Tuning a nanobody against a Flavobacteriales exonuclease domain-containing protein

The starting design was a 121-residue nanobody modelled across strands and helices of its target, an exonuclease domain-containing protein from Flavobacteriales. All structures and outcomes here were predictions, with no experiments behind them.

Target sequence: MYDKNKIVILDLEATCWEQNSSYQRSLSEIIEIGVCVLDINTGGITQNEGILVKPFKSEVSAFCTELTTLTQEMLDTKGVTLSEACMILREEYKTETLVWASYGEYDKKMLENQCRKWSILYPMNDNHINVKKELSKISMKSMGMERALKYIGIKLDGTHHRGVDDARNIAKILYWLVNNSKSDVNTMINEK

Starting nanobody: QVQLVESGGGLVQPGGSLRLSCAASGFLFIFVDMTWVRQAPGKGPEWIATIAIDGSTTYADSTKGRFTISRDNAKNTLYLQMTSLKPEDTALYYCARESRSGTGPGDFAYRGPGTQVTVSS

Predicted starting complex, target first:
């Protein structure tokens, strides 16, 4: 069933290190795909999950665990492959047809790069909203998600740097934008 | 829509056998861990068994050796084969889909309404 009022929110977590060299960035792999579905008419948030992903080669460092709370053991026991995670996105979240959103461009680029690197069919369609950019048009400054929540007067819900919780908070920011911006959803899609 | 629908409960004599089924729809069944839980009147929920995506199984001590969890991924169906049933097995039995978020067996994203098992002479 097609639903024009639904937007998929996506937030990625990836292996990371305290030193952020170009070499280490080249090793970074997705380890959680936070996802939920926002109903733009009601503000309702459903299907909020953190899809845990087993990296192909990279390992979860102590720094990464400190930042994200994700451990190698969690990924080993509960994680799926990136290919399987993409299948979940397509089949359960209808990501090939629904408009989707993320906070900034990083998540879009990271998913594209990882799918290309590992020869995985990219699961997202072209209709993307950069929530960070859309908020900056109102605030006149670029803010991380936590500061954005404070700016609009919403308390952070859950644990920052867990994809499941960050996706839900980003959905709240997007809903605020839908109700407080001159732009409608169609004008937010792929805005430069 | 995620749906879980249990069936196969009923009245059975002590020492008898019963097979419960849980029909799943609305999600990719093969990529989630599935669990059976029971709840007797006036008691809290009791975890029974979990079957992981790789097919590995774990069981509660109270039912180990008597109950067998299995799944048929082609039919999107979870099973609980119960044997050597005792009056203390009387409970509402329901299946649950585990959360993908890594918080363990007690974090059930979805559960079914359950099927009643009554063990009595």
């Amino acid at each position: 069933m097609y639903d024009k009022n639904k937007i998929v929110i996506l937030d990625l977590e990836a292996t990371c290190w305290e030193q952020n060299s170009s070499y280490q960035r080249s090793l970074s792999e997705i380890i959680e795909i936070g996802v939920c579905v926002l109903d733009i008419n009601t503000g309702g948030i459903t299907q909020n999950e953190g899809i845990l992903v087993k990296p192909f080669k990279s390992e979860v460092s102590a720094f990464c665990t400190e930042l994200t709370t994700l451990t190698q053991e969690m990924l080993d026991t509960k994680g799926v492959t990136l290919s399987e995670a993409c299948m979940i996105l397509r089949e359960e979240y209808k990501t090939e047809t629904l408009v989707w959103a993320s906070y900034g461009e990083y998540d879009k680029k990271m998913l594209e790069n990882q799918c290309r690197k590992w020869s995985i069919l990219y699961p997202m369609n072209d209709n993307h909203i950069n929530v960070k950019k859309e908020l900056s048009k109102i605030s006149m400054k670029s803010m991380g998600m936590e500061r954005a929540l404070k700016y609009i007067g919403i308390k952070l819900d859950g644990t920052h740097h867990r994809g499941v919780d960050d996706a839900r908070n980003i959905a709240k920011i997007l809903y605020w934008l839908v109700n407080n911006s001159k732009s409608d959803v169609n004008t937010m899609i792929n805005e430069k | 829509q995620v749906q879980l629908v249990e069936s196969g409960g009923g009245l059975v004599q002590p020492g008898g056998s019963l097979r419960l089924s849980c029909a799943a729809s609305g999600f990719l069944f093969i990529f989630v861990d599935m669990t059976w839980v029971r709840q007797a009147p006036g008691k809290g929920p009791e975890w029974i068994a979990t079957i992981a995506i790789d097919g590995s199984t774990t069981y509660a001590d109270s039912t180990k050796g008597r109950f067998t969890i299995s799944r048929d991924n082609a039919k999107n169906t979870l099973y609980l084969q119960m044997t050597s049933l005792k009056p203390e097995d009387t409970a509402l039995y329901y299946c649950a889909r585990e959360s993908r978020s890594g918080t363990g067996p007690g974090d059930f994203a979805y559960r079914g309404p359950g099927t009643q098992v009554t063990v009595s002479s």

Numbering runs sequentially along each chain, not by an antibody scheme, and every substitution was in the binder. In CDR1, Phe27, Leu28 and Phe31 lay along the target helix spanning Glu84 to Glu92, while Asp33 paired with target Lys78. In CDR3, Arg97 and Arg100 formed salt bridges to target glutamates, and Ser101 bonded backbone to backbone with target Gly50. Each variant was compared with the template, meaning the best design so far.

1. The first variant changed phenylalanine 27 to arginine, phenylalanine 31 to tyrosine, serine 101 to tryptophan and glycine 102 to tryptophan. The phenylalanines had rested on the target helix, Ser101 had bonded to target Gly50 and Arg162, and Gly102 had only grazed the surface. The resulting interface was plausibly far less stable. No reliable pose emerged. The tryptophans may have crowded the target strand, but no substitution was isolated.

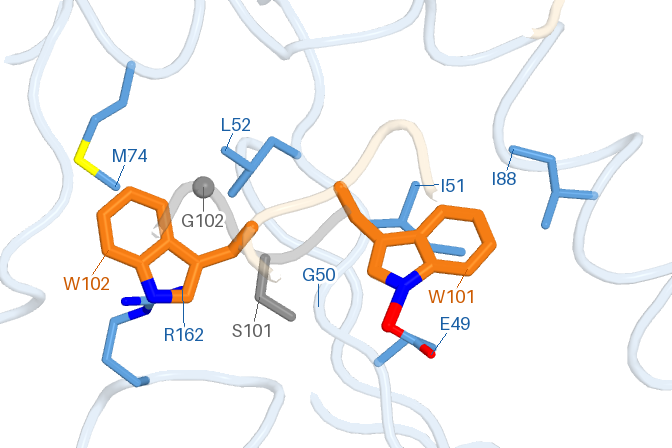
Serine 101 and glycine 102 to tryptophan, old side chains gray and new ones orange, with target residues including Gly50, Leu52 and Arg162 in blue. In every panel, a dashed line is a polar contact in that particular model; the text follows the consensus of the predictions, so the two can differ.

2. Phenylalanine 31 to arginine replaced a ring lying against target Glu84, Met87 and Ile88. With this substitution, binding would probably be severely compromised. The binder could not be placed with confidence, suggesting that this largely hydrophobic patch tolerated a charged side chain poorly.

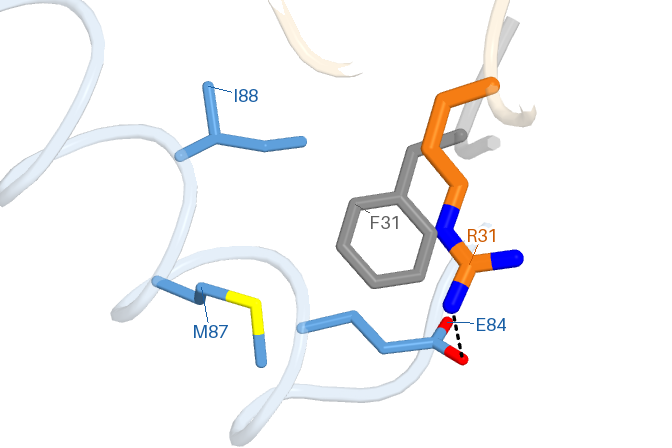
Phenylalanine 31 to arginine, beside target Glu84, Met87 and Ile88.

3. Next came phenylalanine 27 to tryptophan, arginine 97 to asparagine, arginine 100 to histidine and serine 101 to glycine. Among them, the old residues had engaged target Glu49, Gly50 and Glu92. In the predictions, the set appeared to weaken binding greatly. No dependable pose remained, possibly because the arginine salt bridges were gone.

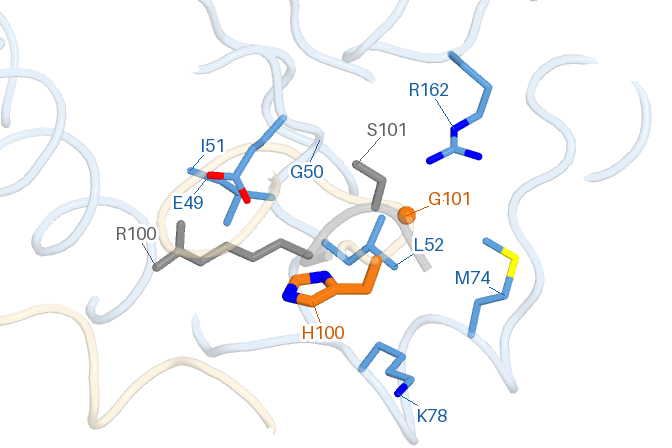
Arginine 100 to histidine and serine 101 to glycine, overlaid on the earlier pose near target Glu49, Gly50 and Ile51.

4. This variant took phenylalanine 27, phenylalanine 31 and isoleucine 53 each to histidine, and glycine 102 to phenylalanine. The old rings had covered the target helix, whereas Ile53 and Gly102 had made only glancing contact. It was likely a major setback. Its placement was uncertain, perhaps because polar histidines replaced CDR1's hydrophobic packing poorly.

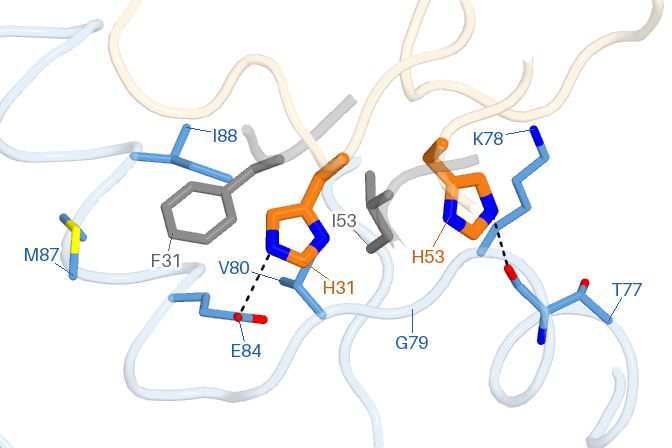
Phenylalanine 31 and isoleucine 53 to histidine, with target Lys78, Val80, Met87 and Ile88.

5. Phenylalanine 31 to proline, aspartate 33 to tyrosine and arginine 100 to glutamine altered, respectively, contacts with the target's helix, its Lys78, and its Glu49 and Glu92. Versus the template, predicted binding was far worse. No convincing pose was found. Lost charge pairing or a loop distorted by proline could have been responsible.

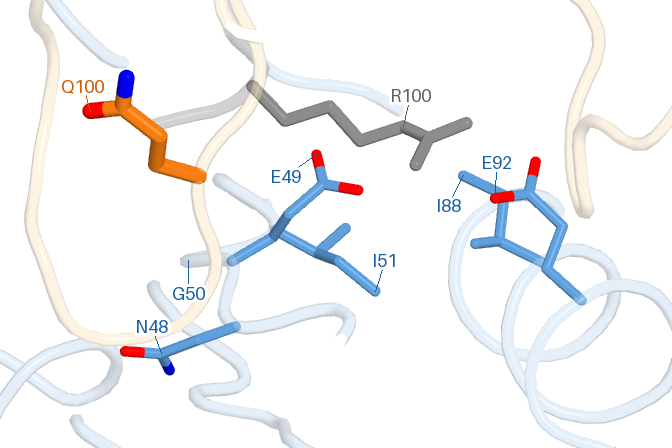
Arginine 100 to glutamine, overlaid on the earlier pose near target Glu49, Ile51 and Glu92.

6. Isoleucine 53 to histidine came with serine 56 to arginine and serine 101 to glycine. Ile53 had brushed target Val80, Ser56 had lacked a steady partner, and Ser101 had bonded to target Gly50 and Arg162. The mutant was expected to bind more avidly and became the template. In a shifted pose, His53 rested on target Lys78, and Arg56 lay against target Thr77, hydrogen-bonding to its backbone. Gly101 kept its backbone bonds, and Arg100 gained one to target Gly50. Either the wider CDR2 footprint or closer strand pairing might explain the gain.

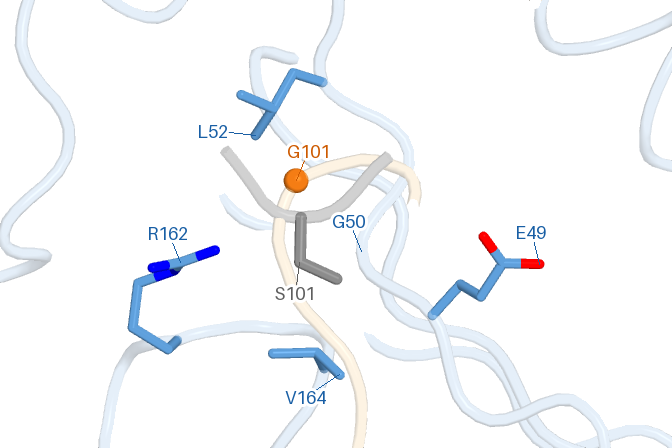
Serine 101 to glycine, beside target Gly50, Leu52 and Arg162.

7. Arginine 97 to asparagine changed a residue that now bridged target Glu49 and Glu92. The interface was plausibly much less stable afterward. No trustworthy pose survived, suggesting that a short, neutral amide could not replace arginine's reach and charge.

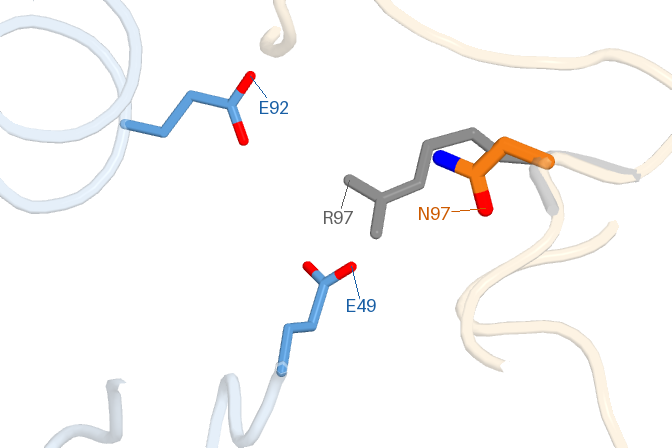
Arginine 97 to asparagine, overlaid on the earlier pose with target Glu49 and Glu92.

8. Serine 99 to arginine replaced a residue that only skimmed target Glu49. With it, binding would probably be improved, and it was carried forward. Arg99 hydrogen-bonded to the backbone of target Asn48, and extra positive charge may also have suited this acidic area.

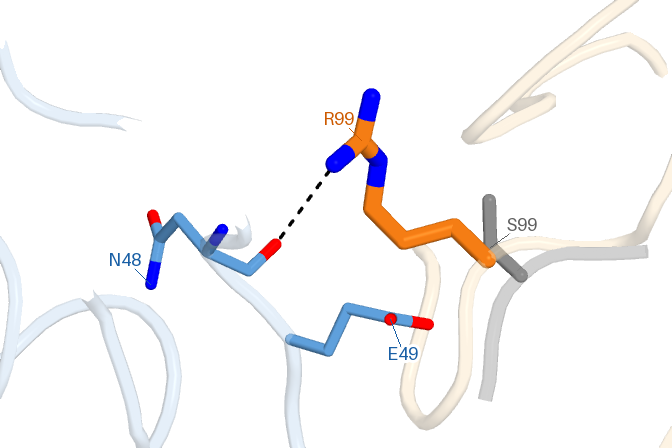
Serine 99 to arginine, beside target Asn48 and Glu49.

9. This variant combined leucine 28 to asparagine, histidine 53 to glutamate, arginine 100 to lysine and tyrosine 110 to histidine. Their respective target contacts had included Met87, Lys78, Glu49 and, faintly, Gln47. Computationally, the combination appeared to compromise binding badly. It had no well-defined pose. Lost hydrophobic packing may have contributed, and the lysine could not be judged separately.

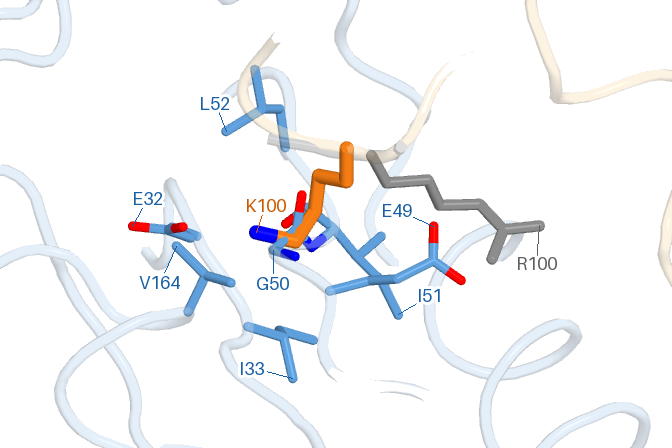
Arginine 100 to lysine, overlaid on the earlier pose near target Glu49, Gly50 and Ile51.

10. Phenylalanine 31 to methionine, arginine 100 to glutamine and glycine 101 to tryptophan altered a helix contact and the residues paired with target Gly50. This was likely a large step backward. The binder found no reliable position, conceivably through lost charge and added bulk against the strand.

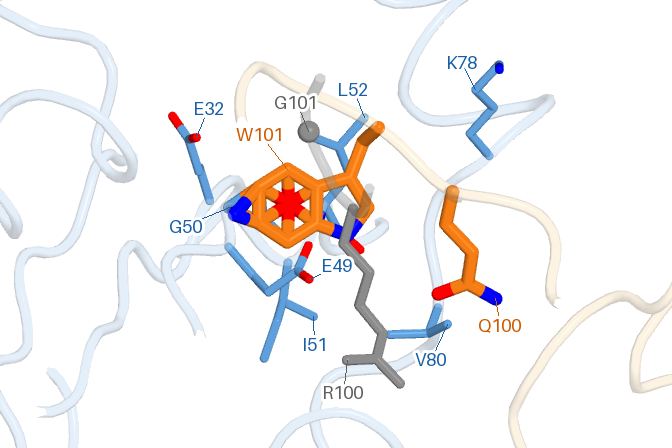
Glycine 101 to tryptophan and arginine 100 to glutamine, near target Glu49, Gly50 and Leu52.

11. Glycine 102 to serine changed a position with no lasting target contact. Versus the template, it was predicted to bind about equally well, and it was not adopted. Ser102 just grazed target Lys78, apparently too lightly to matter.

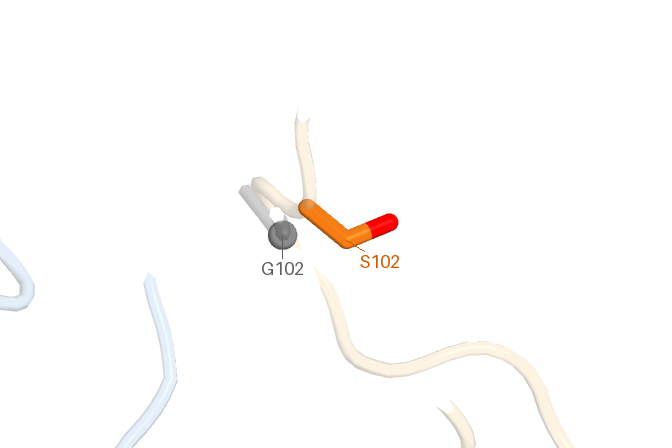
Glycine 102 to serine, with no target residue near enough to draw.

12. Phenylalanine 31 to tyrosine came with histidine 53 to glutamate and arginine 99 to asparagine. The old residues had met the target's helix, Lys78 and Asn48, respectively. The mutant was expected to bind far less avidly than the template. Without a credible pose, contacts could not explain the result, though each substitution disturbed an existing interaction.

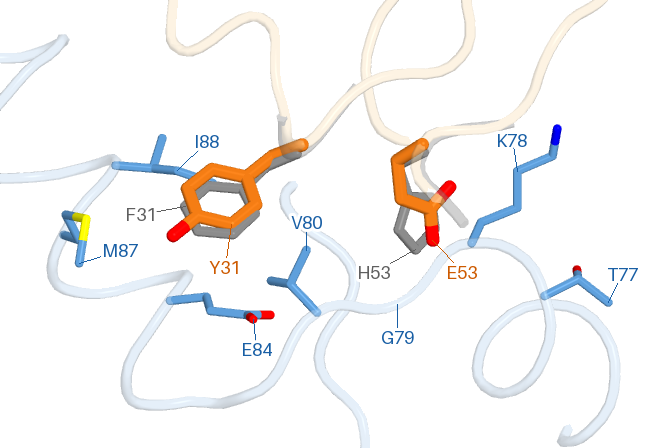
Phenylalanine 31 to tyrosine and histidine 53 to glutamate, near target Lys78, Glu84 and Ile88.

13. Next were isoleucine 30 to phenylalanine, phenylalanine 31 to leucine, glycine 102 to serine and glycine 106 to methionine. Only Phe31 had made steady contact, with target Glu84, Met87 and Ile88. The new interface was plausibly more stable, and all four entered the template. Phe30 took over target Met87, while Leu31 covered target Glu84 and Ile88. Ser102 brushed target Lys78, Met106 had no steady partner, and Asp33 lost its salt bridge. Sharing the helix between neighbouring hydrophobic residues may have helped, though no substitution earned individual credit.

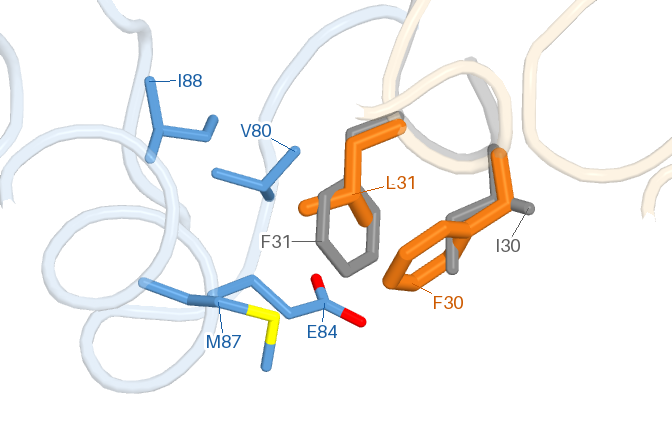
Phenylalanine 31 to leucine and isoleucine 30 to phenylalanine, with target Glu84, Met87 and Ile88.

14. Glycine 101 to valine added a branched side chain where the backbone had bonded to target Gly50 and Arg162. If it were made, binding would probably suffer greatly. Val101 pressed against target Gly50 and Leu52, and Asp33 regained its salt bridge, but position 101's hydrogen bonds vanished. So did those from Arg99 to target Asn48 and Arg100 to target Gly50. The bulk likely pushed the backbones apart.

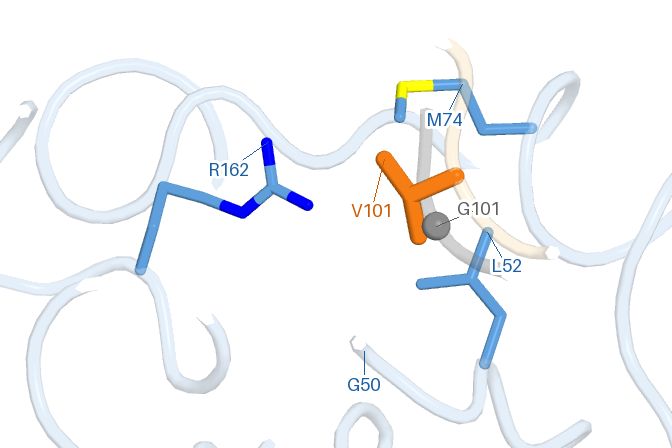
Glycine 101 to valine, among target Gly50, Leu52, Met74 and Arg162.

15. Valine 32 to alanine trimmed a residue without steady target contact. In the predictions it appeared to boost binding, so it joined the template. Ala32 made no steady contact either, but His53 now leaned on target Val80. The effect was presumably indirect, perhaps a resettling of the loops.

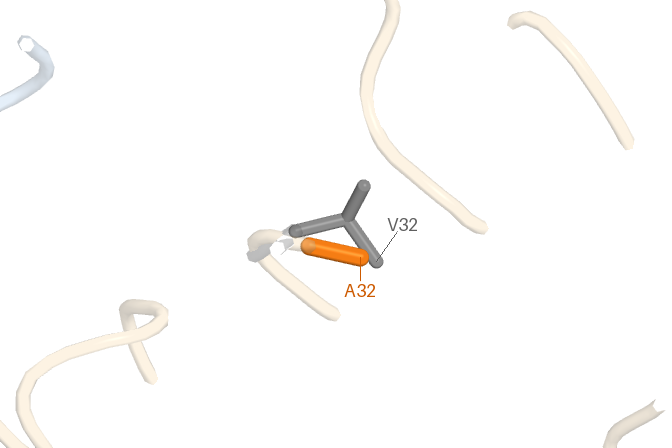
Valine 32 to alanine, with no target residue within drawing range.

16. This variant changed arginine 56 to glutamine, arginine 97 to histidine, arginine 100 to valine and glycine 101 to threonine. Their target partners had included Thr77, Glu49, Glu92 and Gly50. It was likely a severe setback. The pose moved, Gln56 and His97 lost steady contact, and Thr101 merely grazed target Arg162. Val100 kept its backbone bond to target Gly50. Arg99 left target Asn48 to bridge target Glu49 and Glu92, which apparently could not offset the losses.

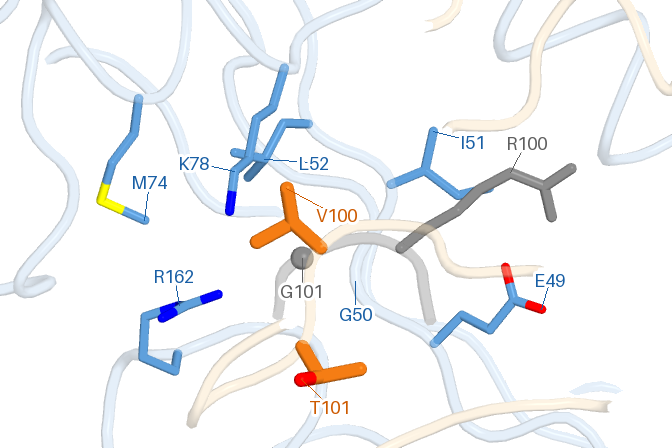
Arginine 100 to valine and glycine 101 to threonine, near target Glu49, Gly50, Leu52 and Arg162.

The best design was variant 15, with a confidently modelled interface and far better predicted binding than the start. It carried the new residues Phe30, Leu31, Ala32, His53, Arg56, Arg99, Gly101, Ser102 and Met106.

Final sequence: QVQLVESGGGLVQPGGSLRLSCAASGFLFFLADMTWVRQAPGKGPEWIATIAHDGRTTYADSTKGRFTISRDNAKNTLYLQMTSLKPEDTALYYCARERRGSTGPMDFAYRGPGTQVTVSS

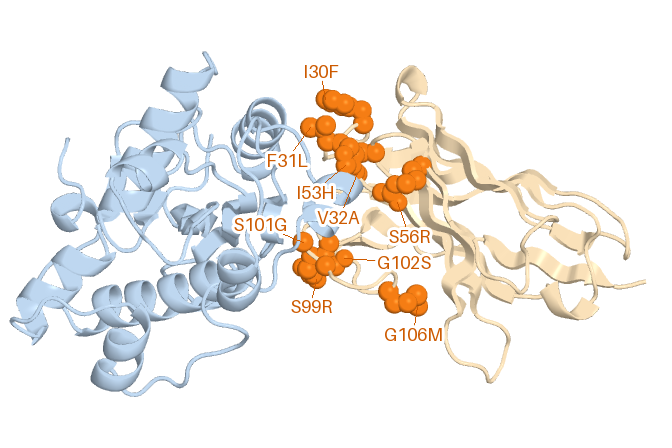
The final complex, with the target pale blue, the binder pale orange and side chains that differ from the start as orange spheres.

Overall, the predictions favored an arginine-rich CDR3, with Arg97 and Arg100 facing target Glu49 and Glu92 and Arg99 reaching the backbone of target Asn48. Position 101 did best small, letting the loop pair with target Gly50. In CDR1, they favored hydrophobic residues at 27, 28, 30 and 31 along the target helix, with alanine at 32. His53 and Arg56 extended the interface over target Thr77 to Val80, although their benefits were never separated. The clearest things to avoid, each tested alone, were arginine at binder position 31, asparagine at 97 and valine at 101. Every variant replacing Arg100 also fared badly in the predictions, but always alongside other substitutions.